Substitutions in a minibinder against adenosylcobinamide-phosphate guanylyltransferase

The starting design is a 72-residue minibinder that lays its first two helices against strands and loops of its target, adenosylcobinamide-phosphate guanylyltransferase from Clostridia. Every structure and effect described here comes from computer prediction of the interface, not from measurement.

Target sequence: MEVYIGGRAQGKLEYVRAKYPEKERIVSGGNAGIEACLEADVIDHFHLFIRRFGDDREAARQAVEQILEKNPGVIIVCDEIGCGIVPMERAEREYRELVGRIMCGVVSRAERVERLVCGLAQQLKPAGEETV

Starting binder sequence: SEEERRQALISALETQMYYFEKQYPDVTDEEMEEFMQIMKRLAKEEGINDPKEIRRIAQEAFLKIRERNRNR

The predicted pose of the binder on its target:
């Protein structure tokens, strides 16, 4: 599976759609159920999928593990979590920590990781090669 | 090298996106998208890669986007 990260509104999905026009089953983690994620070509807003579990961190981890096991070809699009005001509420900091821990594990298992900044891609994994 | 110049460009753009969000915590996704498209065009089509010039243009774009949307 592959991972595309970056701040909000950095053109991540646009880049993925241009790179893989044949991958038409695109779902948003903000509203897609687990079954839709298991069948998707691309899961956009993966950080919002994790957010829907609230403080049930183990359920979030198990749901992500199920996606990676049962949909090993999936493309994950995820915001690098940040806000303009830090620190905010404790719950928001705990959410950011959870996303970070989960995504660290996801990235370690990915075959390719790219980071988007203003529509420009930077290949993080495998290291040492640039993308357009 | 060309790769080093690209990495420096990406770093400069990232810094401006960070400062925009920090300075304007209420910035919307639509405003961020508009700014992203402006900076992408400048970097890819106009070849601007000087960090001082990027900062100047980015800050002008921030103000114009924020002022336009405040007047709506």
């Amino acid at each position: 599976m592959e991972v595309y990260i970056g701040g909000r509104a950095q053109g991540k999905l646009e880049y993925v759609r241009a790179k893989y026009p044949e991958k038409e089953r695109i779902v948003s983690g903000g509203n897609a159920g687990i079954e839709a994620c298991l069948e998707a070509d691309v899961i956009d807003h993966f950080h919002l999928f994790i957010r829907r579990f609230g403080d049930d961190r183990e359920a979030a981890r198990q749901a992500v593990e199920q996606i990676l096991e049962k949909n090993p070809g999936v493309i994950i699009v995820c915001d690098e979590i940040g806000c303009g005001i830090v620190p905010m509420e404790r719950a928001e900091r705990e959410y950011r920590e959870l996303v970070g821990r989960i995504m660290c594990g996801v990235v370690s298992r990915a075959e390719r990781v790219e980071r988007l900044v203003c529509g420009l891609a930077q290949q993080l994994k495998p290291a040492g090669e640039e993308t357009v | 090298s060309e790769e080093e110049r690209r990495q420096a460009l990406i770093s400069a753009l990232e810094t401006q996106m960070y400062y925009f969000e920090k300075q304007y915590p209420d910035v919307t996704d639509e405003e961020m998208e508009e700014f992203m498209q402006i900076m992408k065009r400048l970097a890819k089509e106009e070849g601007i890669n000087d960090p001082k010039e990027i900062r100047r243009i980015a800050q002008e774009a921030f103000l114009k986007i924020r002022e336009r949307n405040r007047n709506r």

On binder helix 1, L9, I10, L13 and M17 cover a patch formed by target V117, C118 and L120, while M36 and M39 approach target C118 from helix 2. Salt bridges join binder E14 to target R115, binder E21 and D29 to target R8, and binder K40 to the target's own E14. All substitutions are in the binder, and each variant is made from and compared with the incumbent, the best design so far.

1. Q: What happens with E21Q in helix 1 and M36K in helix 2? A: Predicted affinity is much lower, and the starting design stays. The binder can no longer be placed reliably on the target. Glutamine removes the charge that paired with target R8, and lysine puts a charge where methionine lay against target Q10 and C118. Either could be responsible.

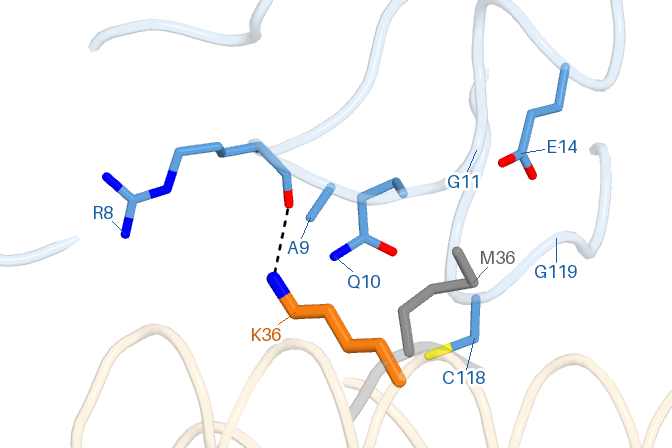
M36K is shown near target Q10, G11 and C118, with the old side chain gray, the new one orange and target residues blue. Dashes in these pictures mark polar contacts in a single prediction; a bond that most other predictions lack is treated as absent in the text.

2. Q: How does E14Y, in helix 1, fare? A: It is expected to hurt and is dropped. Tyrosine rests against target V117 but gives up the salt bridge to target R115, and binder Q37 and K40 lose their links to target E14. The ring's packing apparently does not repay the lost polar contacts.

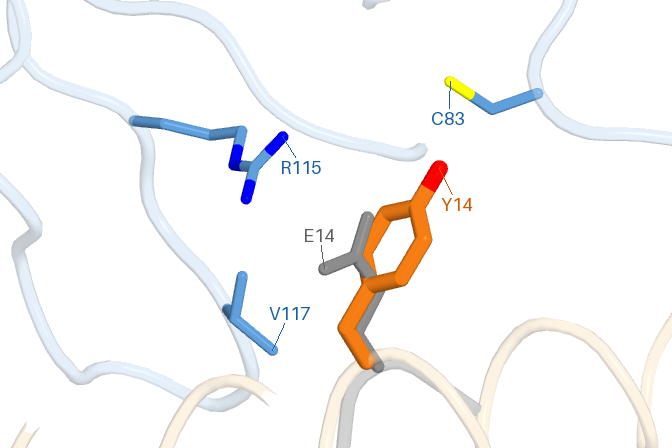
Binder E14Y is shown with target C83, R115 and V117.

3. Q: What does E33D do in helix 2? A: The predicted effect is negative, so E33 stays. The shorter acid no longer sits close to the like charge of target E14 and only grazes target A9. That might seem a relief, but binder K44 also loses contact with target L120, which may contribute to the decline.

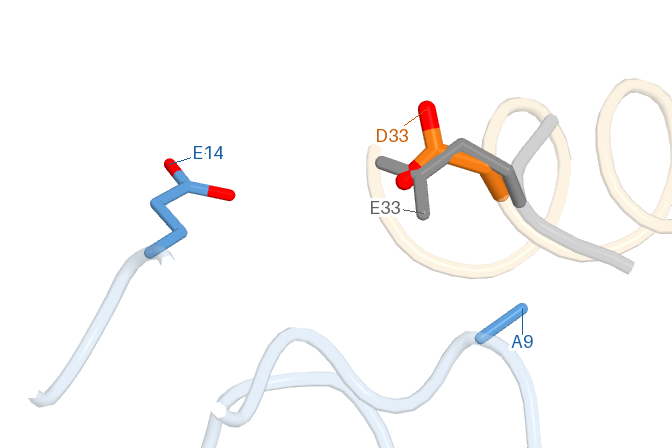
E33D is shown with target A9 and E14.

4. Q: What about Q7N in helix 1 together with M36Q? A: Predicted affinity is lower, and neither is kept. Binder N7 retains the hydrogen bond to target Q122, and Q36 still lies against target Q10 and C118, so the contacts offer no clear explanation. A polar amide may suit that spot less well than methionine, though the pair does not isolate it.

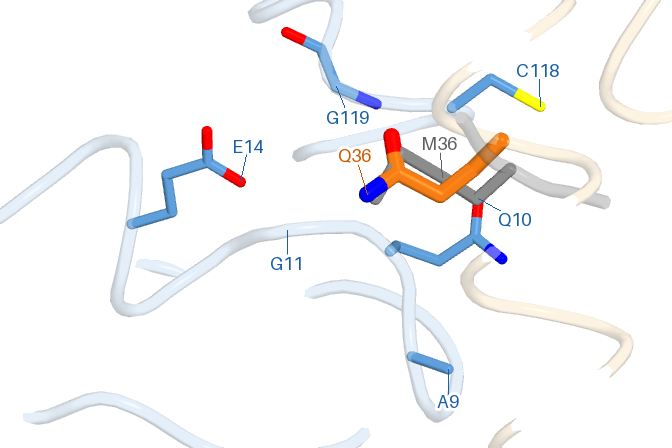
M36Q is shown among target Q10, G11 and C118.

5. Q: What comes of Q7K with A43V, in helix 2? A: Predicted affinity is much higher, and this variant becomes the incumbent. Valine settles against target L120, which alanine hardly reached, while binder K7 gives up the hydrogen bond to target Q122. Binder F35 now meets target C118 and binder K44 hydrogen-bonds to the backbone of target G119, although binder L9 leaves target L120. Fuller hydrophobic packing by helix 2 is a plausible cause, but neither substitution is tested alone.

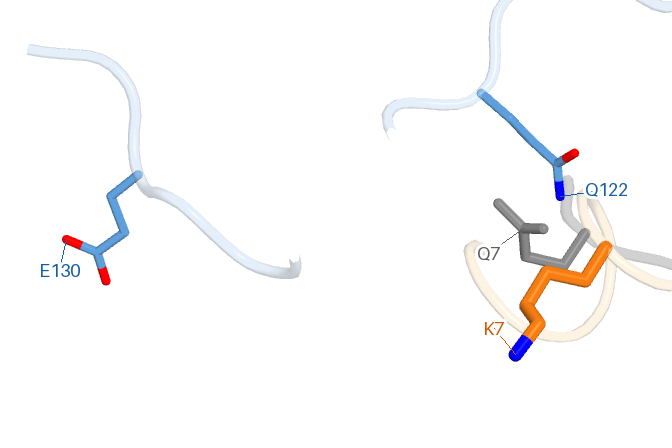
Q7K is shown with target Q122 and E130.

6. Q: How do R6W and E21D, both in helix 1, compare? A: The pair is expected to hurt and is set aside. Tryptophan trades arginine's hydrogen bond to the backbone of target A121 for contact with target L120 and E130, while binder D21 still pairs with target R8. Binder I10 loses target Q122, and binder K44 loses its bond to target G119. The bulky ring may shift the binder's seating, though the shorter acid could share the blame.

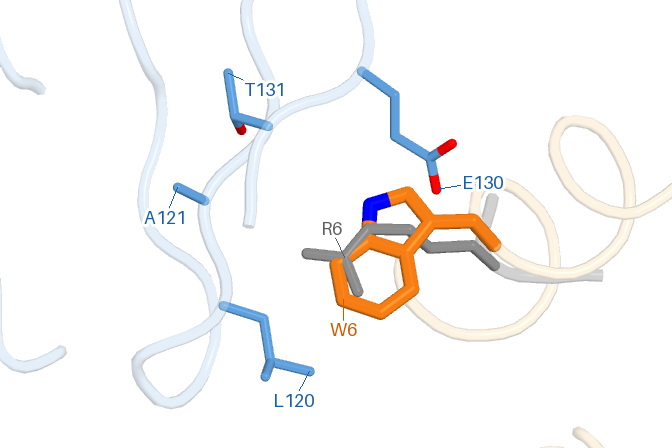
R6W is shown near target L120, A121 and E130.

7. Q: What is the result of E14A with Y18E, both in helix 1? A: Predicted affinity is about the same, so the incumbent stays. Alanine keeps contact with target V117 but cannot form the salt bridge to target R115. Binder E18 brushes that arginine, whereas Y18 had no lasting partner. The new acid may partly stand in for the old one.

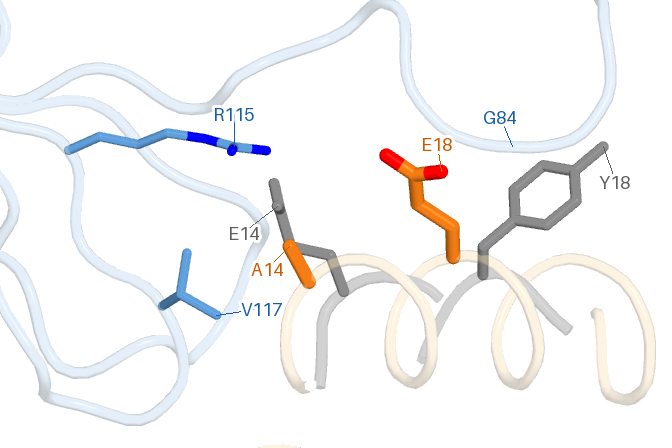
Binder E14A and Y18E are shown with target G84, R115 and V117.

8. Q: What follows from L13W, in the middle of helix 1? A: The predicted effect is strongly negative, and L13 is retained. Leucine sat against target C118, but with tryptophan no dependable bound arrangement emerges. The ring is probably too large for this part of the interface.

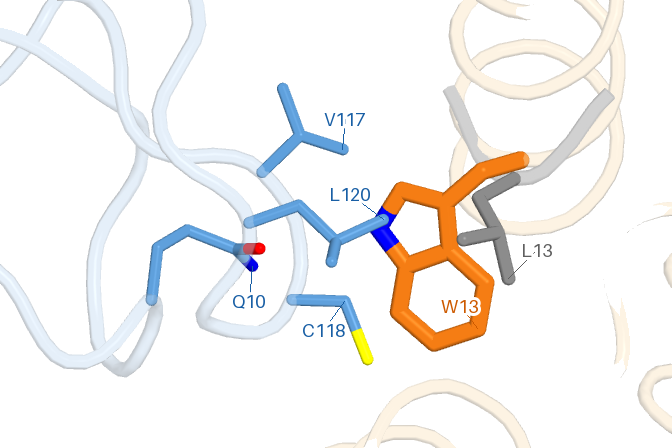
L13W is shown with target Q10, V117, C118 and L120.

9. Q: How does the charge reversal K22E, late in helix 1, turn out? A: It lowers predicted affinity and is discarded. Lysine made glancing contact with target I85, which glutamate does not maintain, and binder E14 slips off target V117. Lysine's longer hydrocarbon stem may be the better neighbour for isoleucine, though so faint a contact is thin evidence.

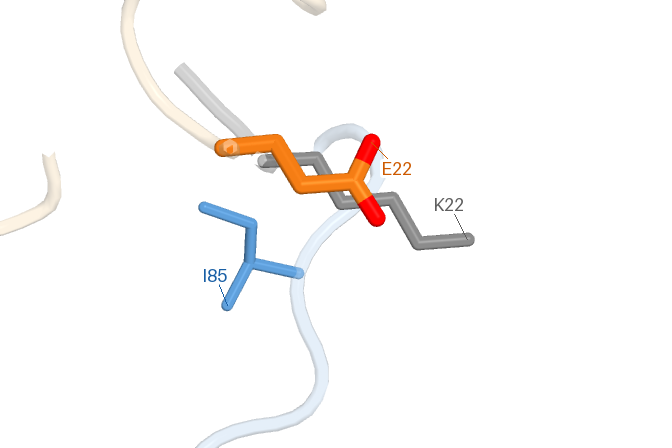
K22E is shown beside target I85.

10. Q: And the same reversal in helix 2, K40E? A: This is expected to hurt greatly, so K40 stays. Lysine formed a salt bridge with target E14 and leaned on target G119, whereas the variant's position on the target is uncertain. The likely reason is that attraction has become repulsion between two acids.

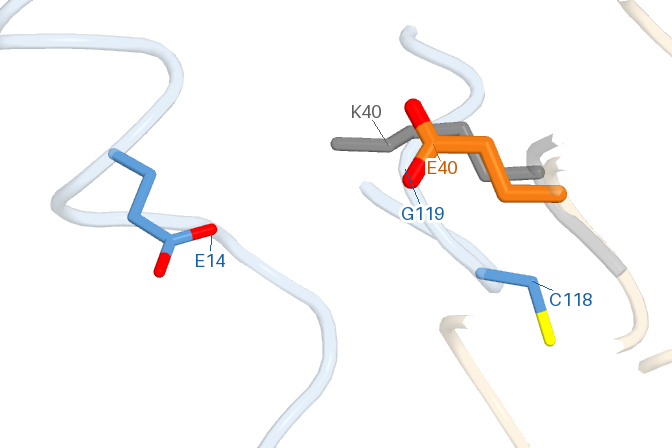
K40E is shown with target E14, C118 and G119.

11. Q: What does E21D do alongside T28I, in the loop after helix 1? A: Predicted affinity is lower, and the incumbent is unchanged. Aspartate scarcely reaches target R8, so that salt bridge is lost, while binder position 28 only skims the same arginine before and after. Glutamate's extra length may make the pairing more dependable, but aspartate managed it in variant 6, and T28I may also matter.

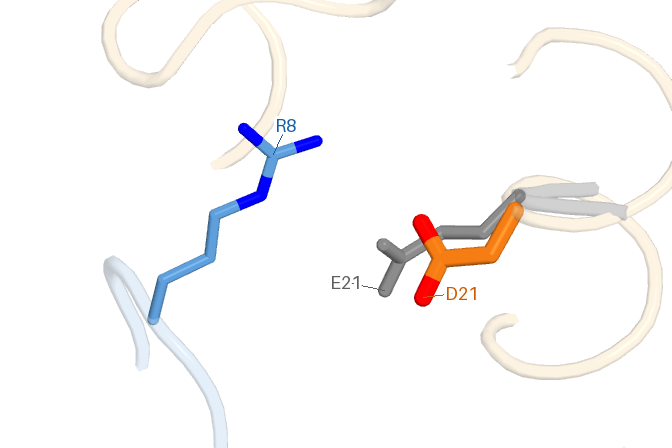
E21D is shown with target R8.

12. Q: What happens with Y18E alone? A: The predicted effect is large and negative, and the variant is dropped. Neither side chain holds on to the target. Binder E14 loses target V117 and binder M17 loses target Q10, while binder R6 gains a hydrogen bond to the backbone of target T131. These shifts do not readily explain so large a fall. Given variant 7, one possibility is repulsion between binder E18 and E14, a helical turn apart.

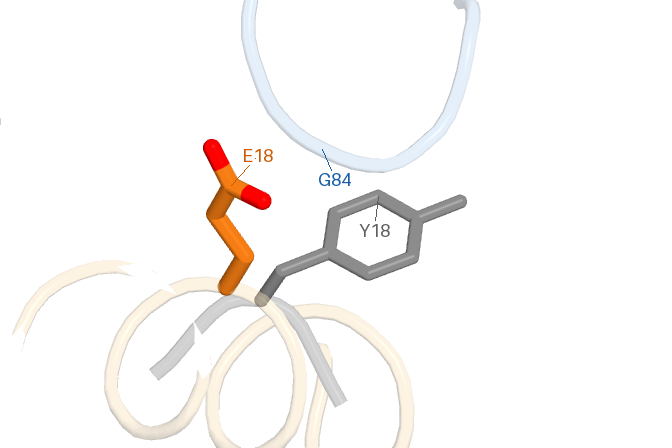
Y18E is shown near target G84.

13. Q: How does M17V, in helix 1, fare? A: It is expected to help, and it joins Q7K and A43V in the new incumbent. Valine only grazes target Q10 and C118, where methionine made fuller contact. Binder L9 and L13 now reach target L120, and binder M32 meets target A9. In exchange, binder I10, E14 and F35 lose contact with target L120, V117 and C118, respectively. The smaller side chain may let the helices settle into a better overall fit.

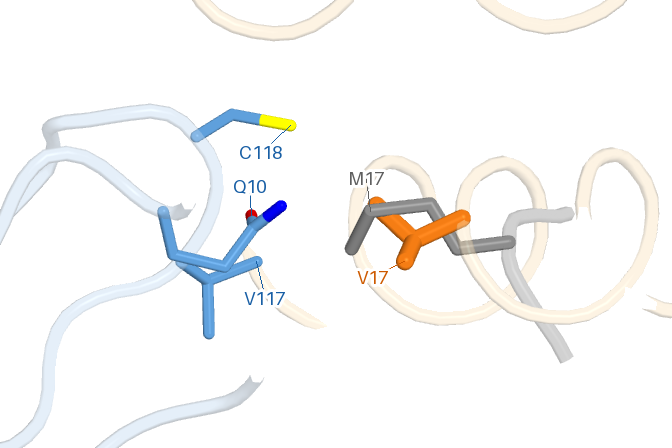
M17V is shown with target Q10, V117 and C118.

14. Q: What is the effect of M36S? A: Predicted affinity is lower, so methionine stays. Serine hydrogen-bonds to target Q10 and the backbone of target A9 and still touches target C118, but methionine's packing against target Q10 and G11 is gone. The contacts just gained by binder L9, L13 and M32 disappear, while binder I10, P25 and F35 pick up others. Nonpolar bulk seems to be worth more here than hydrogen bonds, which also fits variants 1 and 4.

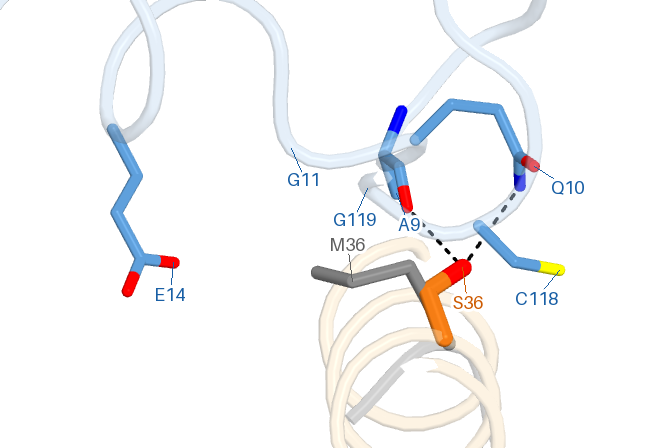
M36S is shown among target A9, Q10, G11 and C118.

15. Q: What about V43K? A: It is expected to hurt badly and is not kept. Lysine still lies against target L120, as valine did, but binder L13, M32 and K40 lose their packing with target L120, A9 and G119, respectively. A long, charged side chain probably suits this hydrophobic spot poorly, even when it makes contact.

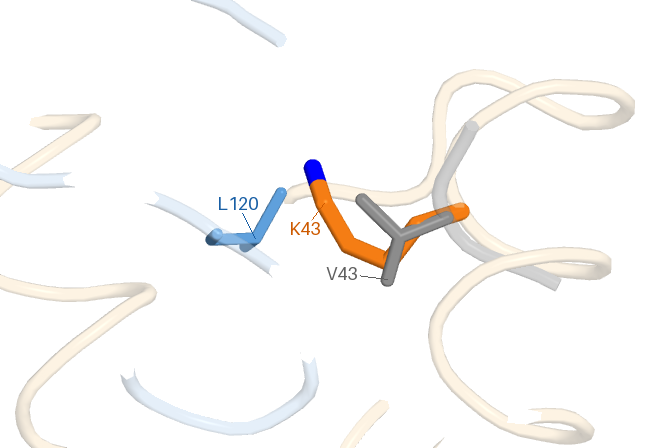
V43K is shown beside target L120.

16. Q: What does Y18E do now that the incumbent carries V17? A: The predicted effect is about neutral, and Y18 stays. Tyrosine's faint contact with target I85 vanishes, as does that of binder M32 with target A9. Binder E14 is still present, so repulsion within the helix cannot by itself explain variant 12. The cost of Y18E appears to depend on its neighbours, for reasons the contacts do not reveal.

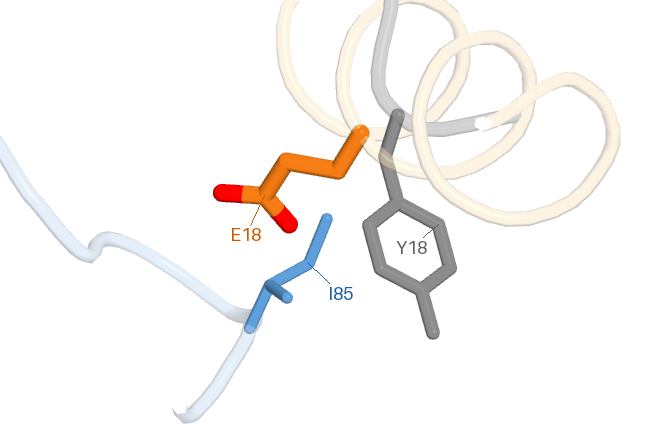
Y18E is shown near target I85.

17. Q: What comes of pairing Y18E with E3R, at the start of helix 1? A: Predicted affinity is essentially unchanged, and neither is carried forward. Arginine reaches target E130, whereas binder E3 had no consistent partner, and binder E18 again misses target I85. Since Y18E alone is neutral on this incumbent, the new contact seems to add little despite the opposite charges.

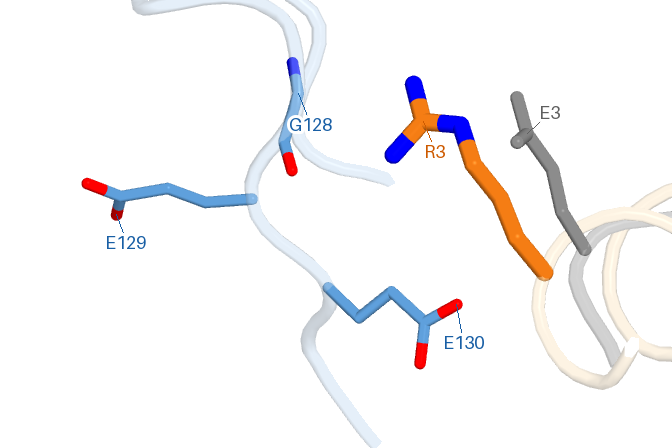
E3R is shown with target G128, E129 and E130.

The best design overall is variant 13, which carries Q7K, M17V and A43V. Its interface is modelled with confidence, and its predicted affinity is much higher than that of the starting design.

Final binder sequence: SEEERRKALISALETQVYYFEKQYPDVTDEEMEEFMQIMKRLVKEEGINDPKEIRRIAQEAFLKIRERNRNR

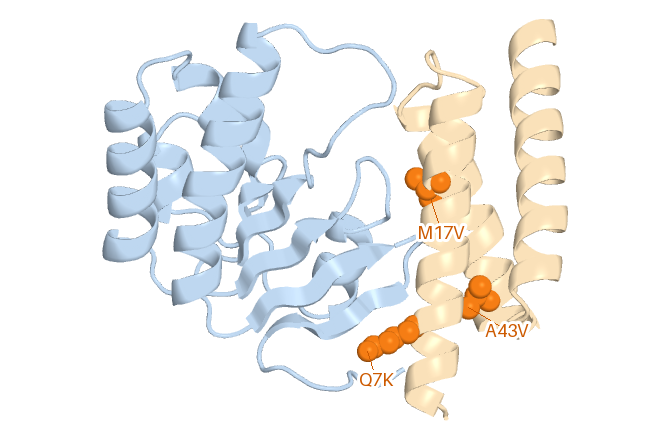
The final complex is shown with the target pale blue, the binder pale orange and the side chains that differ from the start as orange spheres.

For this target, the predictions favor a nonpolar binder surface of well-matched size over target V117, C118 and L120, supplied by binder L9, I10, L13, M36, M39 and V43. Among the side chains tried, they prefer leucine at binder position 13, valine at 17, methionine at 36 and valine at 43, although the gain from A43V cannot be separated from that of Q7K.

Around this core they favor complementary charges: binder K40 facing target E14, binder E14 facing target R115, and binder E21 and D29 facing target R8. Binder R6 and K44 add hydrogen bonds to the target backbone. The roles of binder L9, I10, D29, M39 and K44 rest on modelled contacts alone, since none is substituted.

The predictions argue most strongly against a bulky ring at binder position 13, an acid at 40 and lysine at 43. They also disfavor polar replacements for binder M36, along with E14Y, K22E and E33D. Y18E is neutral in some backgrounds and very costly in another, so its predicted effect needs checking in each new design.